Side-chain changes in a minibinder designed against the UPF0122 protein CLOST_1581

Target, CLOST_1581 from Bacillota (possibly a single domain of the protein): MELKKIVEIAQLLDLYGNLLTKKQKDVMEQYYNEDLSLSEISENLEISRQAIYDTIKRSEKLLYQYEEQLKFNDLILQKKHDFKNLINGLENLKTSIMSKDEVKMLTKINELIDYCKELSE

Starting binder: MSEKDRALELLARVLRARIESGEAQQTDDEEPQEKAVSYLVQARRAADAGDRERGREVVFEAMRVFGTNPDGHPLLYQIVELYLELARQ

Predicted structure:
Amino acid sequence: MELKKIVEIAQLLDLYGNLLTKKQKDVMEQYYNEDLSLSEISENLEISRQAIYDTIKRSEKLLYQYEEQLKFNDLILQKKHDFKNLINGLENLKTSIMSKDEVKMLTKINELIDYCKELSE
Amino acid sequence: MSEKDRALELLARVLRARIESGEAQQTDDEEPQEKAVSYLVQARRAADAGDRERGREVVFEAMRVFGTNPDGHPLLYQIVELYLELARQ
């Protein structure tokens, strides 16, 4: 299983876990957050390995469908990206101030203003 | 933030406490999940349209559906929390 998928599912589970049934959430947390095997989960929950596998596949599908419909993970990631860009712009402005380059300062200030206007639209 | 949104923040705290104490637990039925997602889709569409009043109306309808039975409280909690995330935009 790819590390990217594991991280992705863990993020979706944090956001949407209460939209799963108790069984689905228990199975998914054991599989993705606790890294238990199907056999270990089967023993813990007293459910067949096949039923555990089916529950995982159903729950993965549901989590991806919830994100497709709701896009809350995208919203969170976009906000993080927007703040990162703003921080980087402010660091570049600080560098321009320290170098006393007035043209670069004004250029960066105007770029940051325009960026903030885009974010507020 | 509206006074109604502040009231929803308090409700979310109460619901979280009930879930953490074990007084409210998720069910094994998928039908309530699908209904909860439908409310969340409506709230998201209202937020995209800039219609805050419509978003709150959706949450209050969800409260009527899920609020009277502890089995519905985890779904209601999720709906309220995600609505509040939209309202903070």
């Amino acid at each position: 299983m790819e590390l990217k998928k594991i991280v992705e599912i863990a993020q979706l589970l944090d956001l949407y876990g209460n939209l799963l049934t108790k069984k689905q959430k228990d199975v998914m947390e054991q599989y993705y957050n606790e890294d238990l095997s199907l056999s270990e989960i089967s023993e813990n929950l007293e459910i067949s390995r096949q039923a555990i596998y089916d529950t995982i596949k159903r729950s993965e599908k549901l989590l991806y469908q919830y994100e497709e419909q709701l896009k809350f993970n995208d919203l969170i990631l976009q906000k993080k990206h927007d703040f990162k860009n703003l921080i980087n712009g402010l660091e570049n402005l600080k560098t321009s101030i320290m170098s006393k380059d007035e043209v670069k300062m004004l250029t960066k200030i105007n770029e940051l203003i325009d960026y903030c206007k885009e974010l507020s639209e | 933030m509206s006074e109604k949104d502040r009231a929803l923040e308090l409700l979310a705290r109460v619901l979280r406490a009930r879930i953490e104490s074990g007084e409210a637990q998720q069910t094994d039925d998928e039908e309530p999940q699908e209904k909860a997602v439908s409310y969340l889709v409506q709230a998201r569409r209202a937020a995209d349209a800039g219609d805050r009043e419509r978003g709150r109306e959706v949450v209050f309808e969800a409260m009527r559906v899920f609020g009277t039975n502890p089995d519905g409280h985890p779904l209601l909690y999720q709906i309220v929390e995600l609505y509040l995330e939209l309202a903070r935009q």

The site was largely helical. It comprised a nonpolar surface formed by target Leu15, Tyr16, Leu19, Tyr66, Leu70, Phe72, Leu75 and Ile76, and polar surroundings that included target Asn18, Thr21 to Gln24, Arg58 and Lys79. The binder met it with helices 2 and 4 and the loop preceding helix 2.

All structures and binding outcomes described here came from prediction, and none from experiment. Each step applied mutations to the reference, the best binder up to that point, and was judged against it. Mutated residues always belong to the binder.

Step 1. Val41→Ile altered a helix 2 residue that only grazed target Gln69 and Leu70. Predicted affinity rose, and the variant became the reference. Ile41 rested against target Gln69, suggesting that the extra methyl group closed a small gap while preserving the branched, nonpolar character of valine.

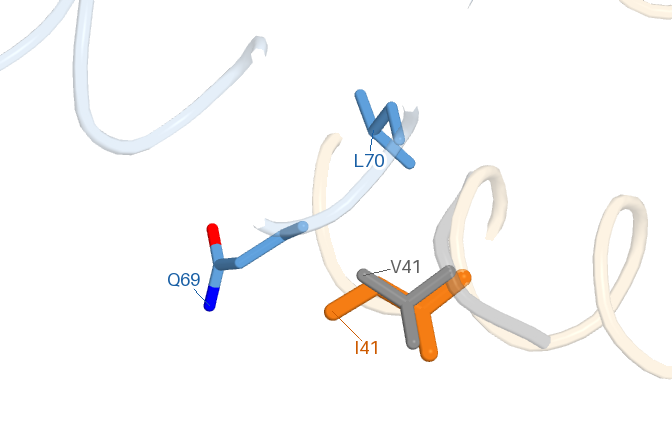
Val41→Ile beside target Gln69 and Leu70, with the old side chain gray, the new one orange and target residues blue. Dashes in these pictures mark polar contacts in a single prediction; some don't hold up in repeat predictions, and the text doesn't count them.

Step 2. Leu40→Gln + Ile41→Arg + Glu85→Asp involved both contacting helices. Leu40 had lain against target Leu19 and Leu70, Ile41 against target Gln69, and Glu85 had formed a salt bridge with target Lys79. Predicted affinity fell sharply, and the variant could not be placed reliably. Polar groups at 40 and 41 probably suited the leucine surface poorly, although the shorter acid at 85 may also have contributed.

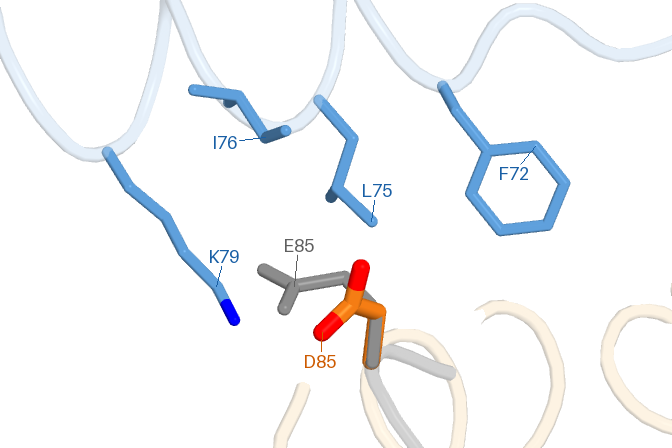
Glu85→Asp, overlaid on the earlier pose, near target Phe72, Leu75, Ile76 and Lys79.

Step 3. Asp28→Tyr + Gln89→Leu replaced a loop residue hydrogen-bonded to the backbone of target Lys23 and the terminal residue, which touched target Leu75. By the model, the variant was far less likely to bind, and its position was uncertain. A small acid may fit beside the target's lysines better than an aromatic ring, but the mutations were not separated.

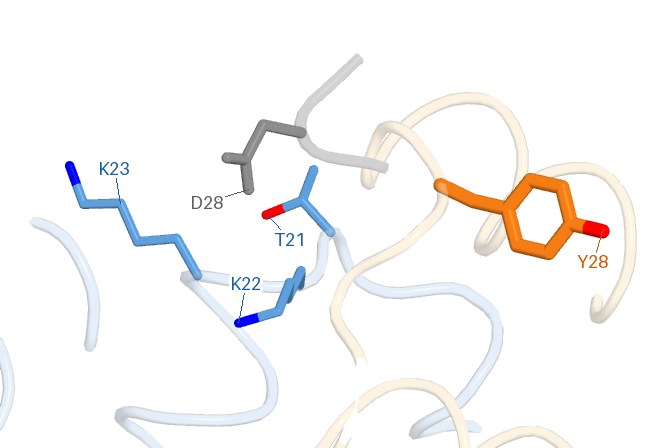
Asp28→Tyr, overlaid on the earlier pose, beside target Thr21, Lys22 and Lys23.

Step 4. Val80→Ile enlarged a helix 4 residue that had no regular contact with the target. The predicted effect was strongly negative, with no dependable binding mode. The contacts did not explain this; the added bulk may have disturbed packing within the binder.

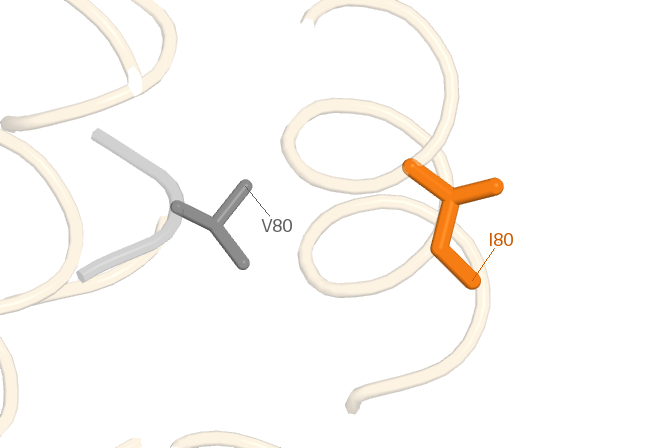
Val80→Ile, overlaid on the earlier pose, with no target residue near enough to draw.

Step 5. Glu30→Ala + Val37→Arg + Leu40→Phe ran along helix 2. Glu30 had hydrogen-bonded to target Gln24 and paired with target Arg58, Val37 had touched target Leu19 and Tyr66, and Leu40 target Leu19 and Leu70. The variant was far inferior by the score and gave no trustworthy complex. Loss of the salt bridge, a charge on a nonpolar surface and crowding by the ring were all plausible causes.

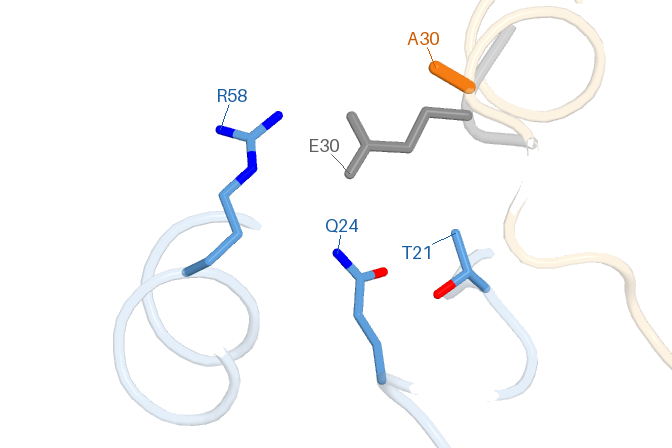
Glu30→Ala, overlaid on the earlier pose, near target Thr21, Gln24 and Arg58.

Step 6. Leu82→Ile + Glu85→Trp changed the helix 4 residues that met target Tyr16 and Phe72 (Leu82) and target Lys79 (Glu85). Predicted affinity decreased, and the arrangement of the chains was doubtful. Isoleucine branches closer to the backbone than leucine and may have fitted the aromatic pair less well; alternatively, tryptophan may have been too large.

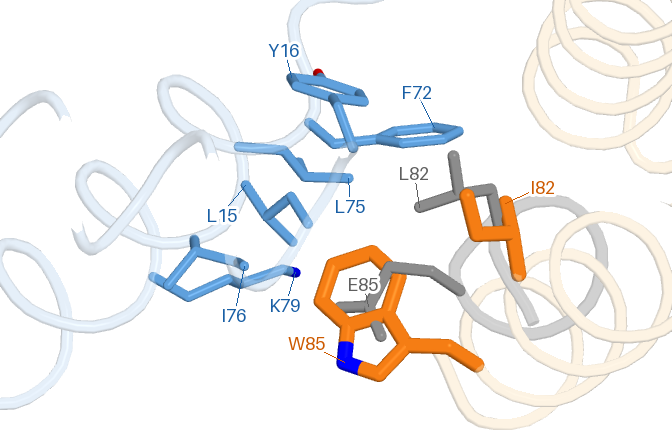
Leu82→Ile + Glu85→Trp among target Tyr16, Phe72, Leu75 and Lys79.

Step 7. Glu34→Arg + Gln42→Glu redistributed charge on helix 2, at positions lacking persistent target contacts. The model judged this variant more likely to bind, and both mutations were carried forward. Neither new side chain engaged the target consistently, so the contacts offered no explanation. An effect on helix stability or longer-range electrostatics was possible.

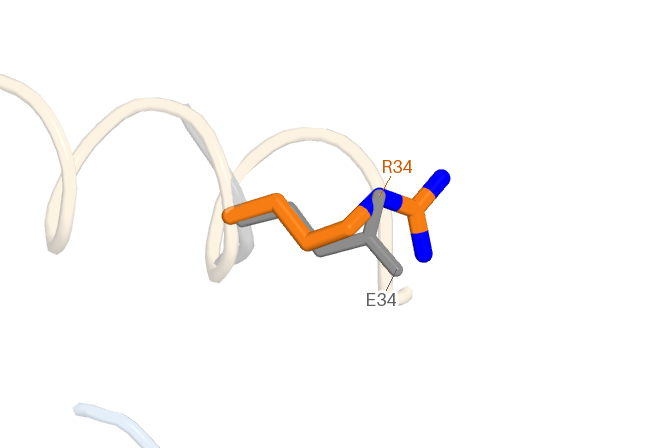
Glu34→Arg, with no target residue close enough to be shown.

Step 8. Gln26→Ser + Leu40→Ile shortened a loop residue lying against target Lys22 and reshaped the leucine that met target Leu19 and Leu70. A large decrease in predicted affinity followed, and no reliable complex emerged. Serine may have lacked the reach of glutamine, or isoleucine the shape needed between the target leucines.

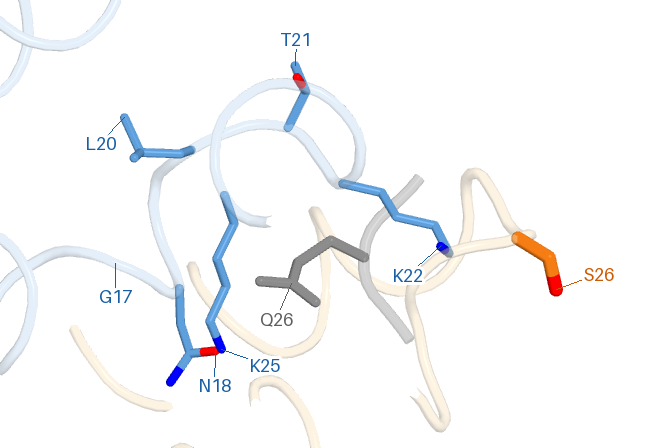
Gln26→Ser, overlaid on the earlier pose, near target Gly17, Leu20, Thr21 and Lys22.

Step 9. Val37→Gln + Leu40→Ile affected neighboring turns of helix 2, where Val37 touched target Tyr66 and Leu40 touched target Leu19 and Leu70. Predicted affinity dropped steeply, leaving the binding mode unresolved. The mutation shared with step 8 cast suspicion on Ile40, although a polar amide at 37 could also have weakened the nonpolar contact.

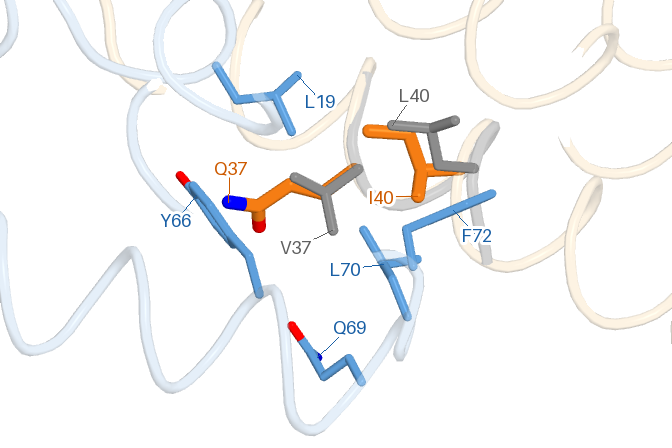
Val37→Gln + Leu40→Ile, overlaid on the earlier pose, facing target Leu19, Tyr66 and Leu70.

Step 10. Gln26→Tyr + Asp28→Leu replaced the loop residues that lay against target Lys22 and hydrogen-bonded to the backbone of target Lys23, respectively. The predicted effect was markedly negative, and the model could not settle the binder's position. Leucine cannot form side-chain hydrogen bonds, and both larger residues may have been ill suited to this polar stretch.

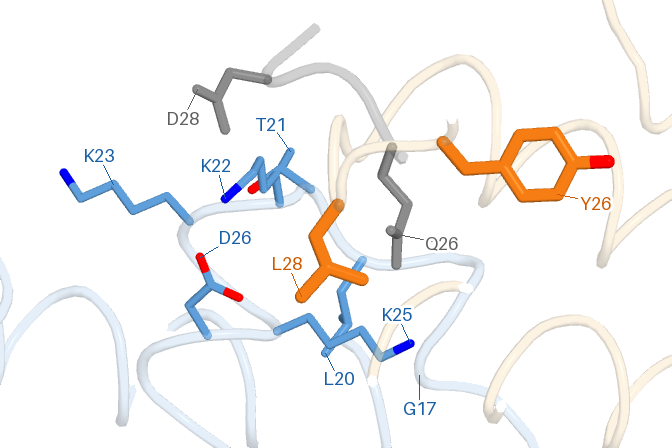
Gln26→Tyr + Asp28→Leu, overlaid on the earlier pose, along target Leu20 to Lys23.

Step 11. Gln33→Tyr + Leu82→Ile altered both helices. Gln33 had nestled against target Leu19, Leu20 and Thr21, hydrogen-bonding to the backbone of that Leu20, while Leu82 had met target Tyr16 and Phe72. By the model, binding became much less likely, with no credible placement. A rigid ring probably could not reproduce the glutamine's close fit, and Ile82 remained suspect from step 6.

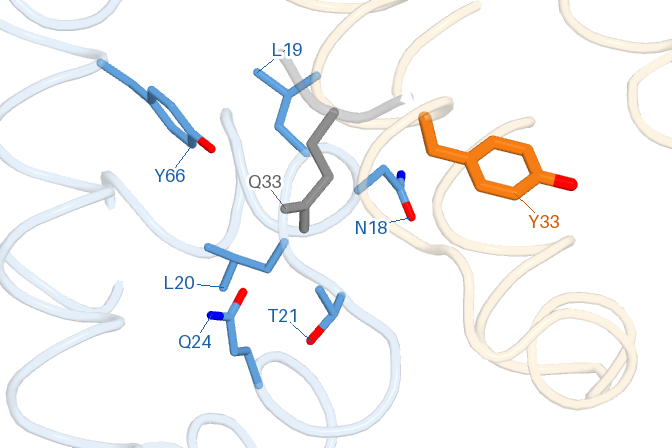
Gln33→Tyr, overlaid on the earlier pose, beside target Leu19, Leu20, Thr21 and Tyr66.

Step 12. Pro74→Tyr + Glu85→Ser + Leu86→Phe changed helix 4 residues that contacted target Asn18, Lys79 and Phe72, respectively. The variant proved much inferior by the score, and its docking was unreliable. Serine gave up the salt bridge while offering little surface in return, and either new ring may have crowded the interface.

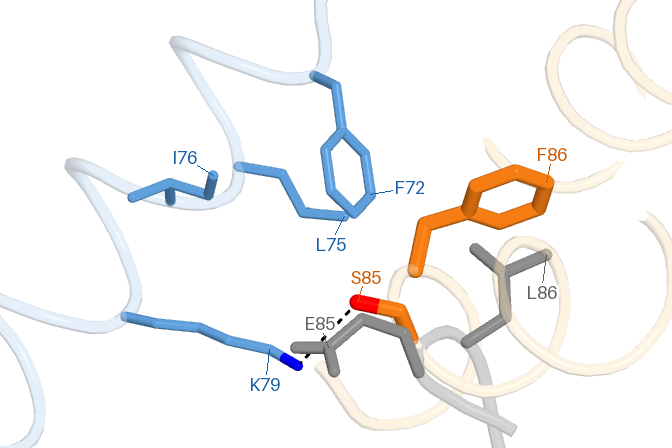
Glu85→Ser + Leu86→Phe near target Phe72, Leu75, Ile76 and Lys79.

Step 13. Tyr77→Leu replaced a helix 4 residue in marginal contact with target Asn18. Predicted affinity fell. Leu77 was equally peripheral, but binder Gln78 lost its hydrogen bond to the side chain of target Asn18, while binder Val37 gained contact with target Leu19. The tyrosine may therefore have helped indirectly, by keeping its neighbor in position.

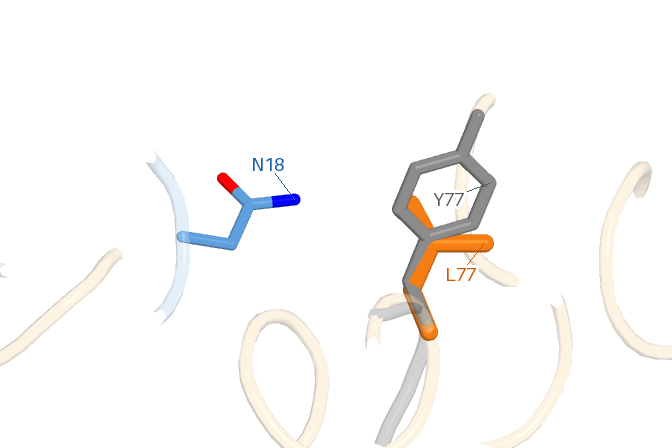
Tyr77→Leu next to target Asn18.

Step 14. Pro74→Val + Glu85→Phe revisited the helix 4 residues that touched target Asn18 and paired with target Lys79, respectively. Predicted affinity increased, and this variant became the reference. Val74 maintained contact with target Asn18, and Phe85 spread across target Phe72, Leu75 and Ile76. Binder Arg44 gained a hydrogen bond to the backbone of target Lys71, and binder Gln78 lost one to the backbone of target Asn18. Burying the nonpolar patch probably outweighed an exposed salt bridge, although Val74 may have shared the credit. Tryptophan at 85 had not helped in step 6, perhaps because of its size or the accompanying Ile82.

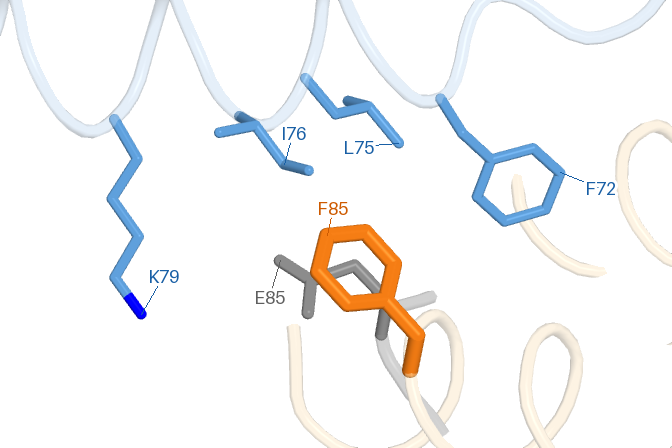
Glu85→Phe beside target Phe72, Leu75, Ile76 and Lys79.

Step 15. Leu11→Ala + Pro32→Ala + Leu75→Phe combined two positions without lasting target contacts, in helices 1 and 2, with a helix 4 leucine resting on target Leu19. The predicted effect was positive, and all three were retained. Phe75 still met target Leu19, and neither alanine engaged the target. Binder Gln33 gained hydrogen bonds to target Gln24, Tyr66 and the backbone of target Leu19. In exchange, binder Gln33 and Leu40 no longer packed against that leucine, and binder Glu30 lost its bond to target Gln24. The ring may have covered target Leu19 more fully, or removing the proline may have let Gln33 resettle.

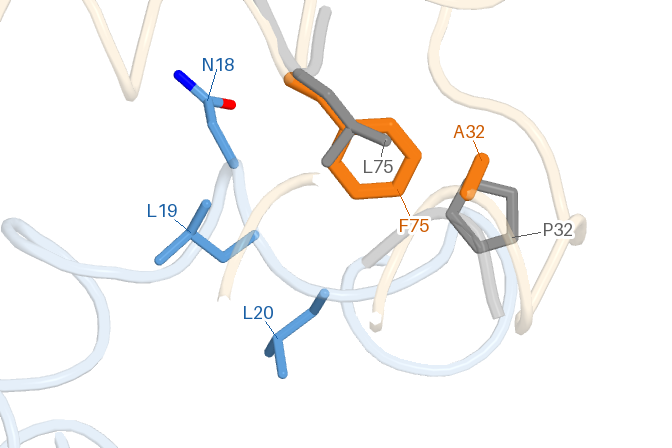
Leu75→Phe + Pro32→Ala, with target Asn18, Leu19 and Leu20.

Step 16. Phe66→Ala + His73→Leu concerned residues in helices 3 and 4 that did not regularly meet the target. Predicted affinity was essentially unchanged, and the reference was kept. The replacements also stayed clear of the interface, consistent with these positions contributing little to recognition.

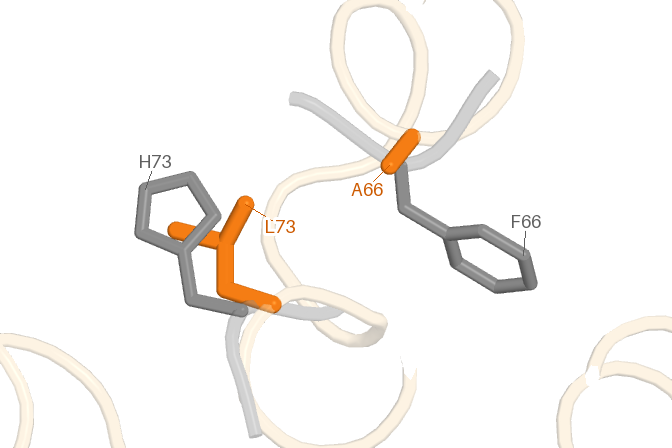
Phe66→Ala + His73→Leu, with no target residue within drawing range.

Step 17. Glu30→Asn + Gln78→Leu + Leu82→Thr altered the salt-bridge partner of target Arg58 and two helix 4 residues. Gln78 had hydrogen-bonded to target Asn18 and the backbone of target Leu15, besides lying against target Asn18 and Leu19; Leu82 had met target Tyr16 and Phe72. Predicted affinity decreased greatly. Asn30 merely brushed target Thr21, Leu78 kept only target Leu19, and Thr82 only target Phe72. Contacts shifted elsewhere, including a new one from binder Phe85 to target Lys79, but apparently did not offset the lost polar bonds and aromatic contact.

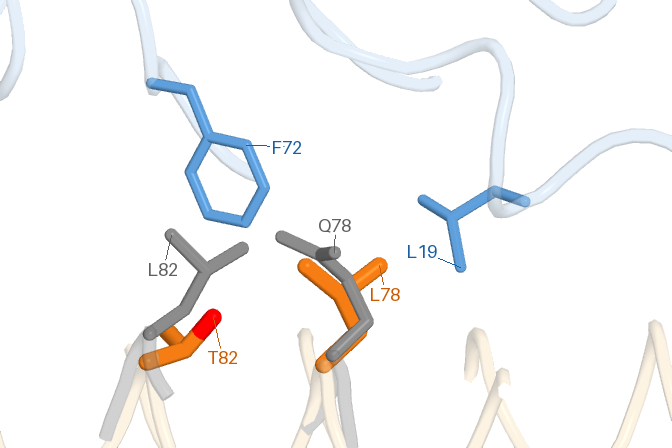
Gln78→Leu + Leu82→Thr near target Leu19 and Phe72, with the old binder overlaid on the new pose.

Step 18. Glu30→Tyr + Val37→Ile exchanged the acid paired with target Arg58 and the valine touching target Leu19 and Tyr66. The variant was inferior by the score. Tyr30 leaned on target Thr21 and Ile37 retained only target Tyr66, while binder Gln26 traded a hydrogen bond to the backbone of target Asn18 for bonds to target Gly17 and Lys25. Loss of the salt bridge was a likely cause, in keeping with steps 5 and 17, although it was never tested alone.

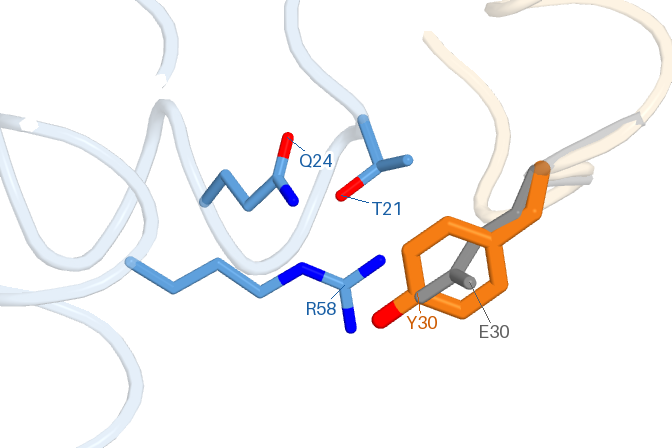
Glu30→Tyr near target Thr21, Gln24 and Arg58.

Step 19. Ala7→Glu + Gln89→Ser changed a helix 1 residue away from the interface and the terminal residue, which skimmed target Lys79. The predicted effect was neutral, and neither mutation was adopted. Glu7 did not engage the target, and Ser89 only lightly touched target Leu75 and Lys79, so both positions appeared peripheral.

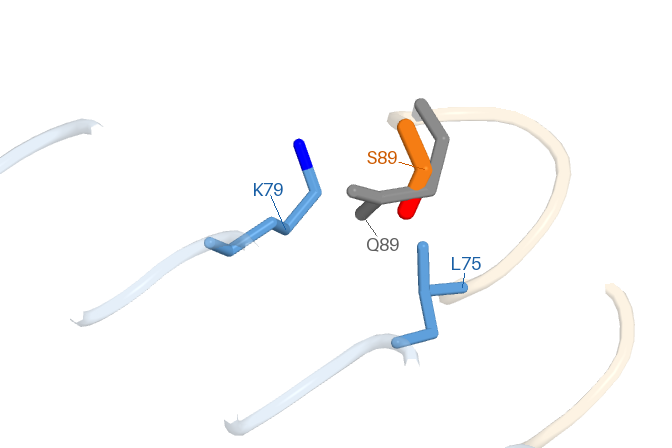
Gln89→Ser near target Leu75 and Lys79.

The best design overall was the reference established in step 15, carrying Leu11→Ala + Pro32→Ala + Glu34→Arg + Val41→Ile + Gln42→Glu + Pro74→Val + Leu75→Phe + Glu85→Phe. By the model, it was far more likely to bind than the starting binder, and its interface was predicted with confidence.

Final binder: MSEKDRALELAARVLRARIESGEAQQTDDEEAQRKAVSYLIEARRAADAGDRERGREVVFEAMRVFGTNPDGHVFLYQIVELYLFLARQ

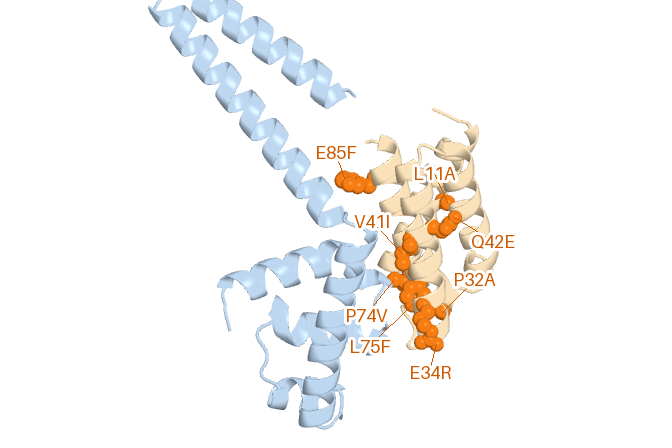
The whole final complex, with the target pale blue, the binder pale orange and side chains differing from the start shown as orange spheres.

For this target, the predictions favored a closely fitted nonpolar center. On binder helix 2, this meant valine at 37 against target Leu19 and Tyr66, leucine at 40 against target Leu70 and Phe72, and isoleucine at 41 against target Gln69 and Leu70. On helix 4, it meant valine at 74 beside target Asn18, phenylalanine at 75 on target Leu19, leucines at 82 and 86 around target Phe72, and phenylalanine at 85 over target Phe72, Leu75 and Ile76.

Around that center, the predictions favored polar side chains with specific partners. Binder Gln26 and Asp28, with the backbone of Thr27, followed the target backbone from Asn18 to Lys23, and binder Glu30 paired with target Arg58. Binder Gln33 bonded to target Leu19, Gln24 and Tyr66, binder Arg44 to the backbone of target Leu70, and binder Gln78, apparently supported by Tyr77, to target Leu15 and Asn18.

The predictions argued against polar or charged residues at binder positions 37, 40 and 41, isoleucine at 40, 80 or 82, bulky replacements at 26, 28 and 33, and removal of the acid at 30 or the amide at 78. Apart from isoleucine at 80, these cautions rested on combined mutations, so they identified likely liabilities without establishing the cost of each.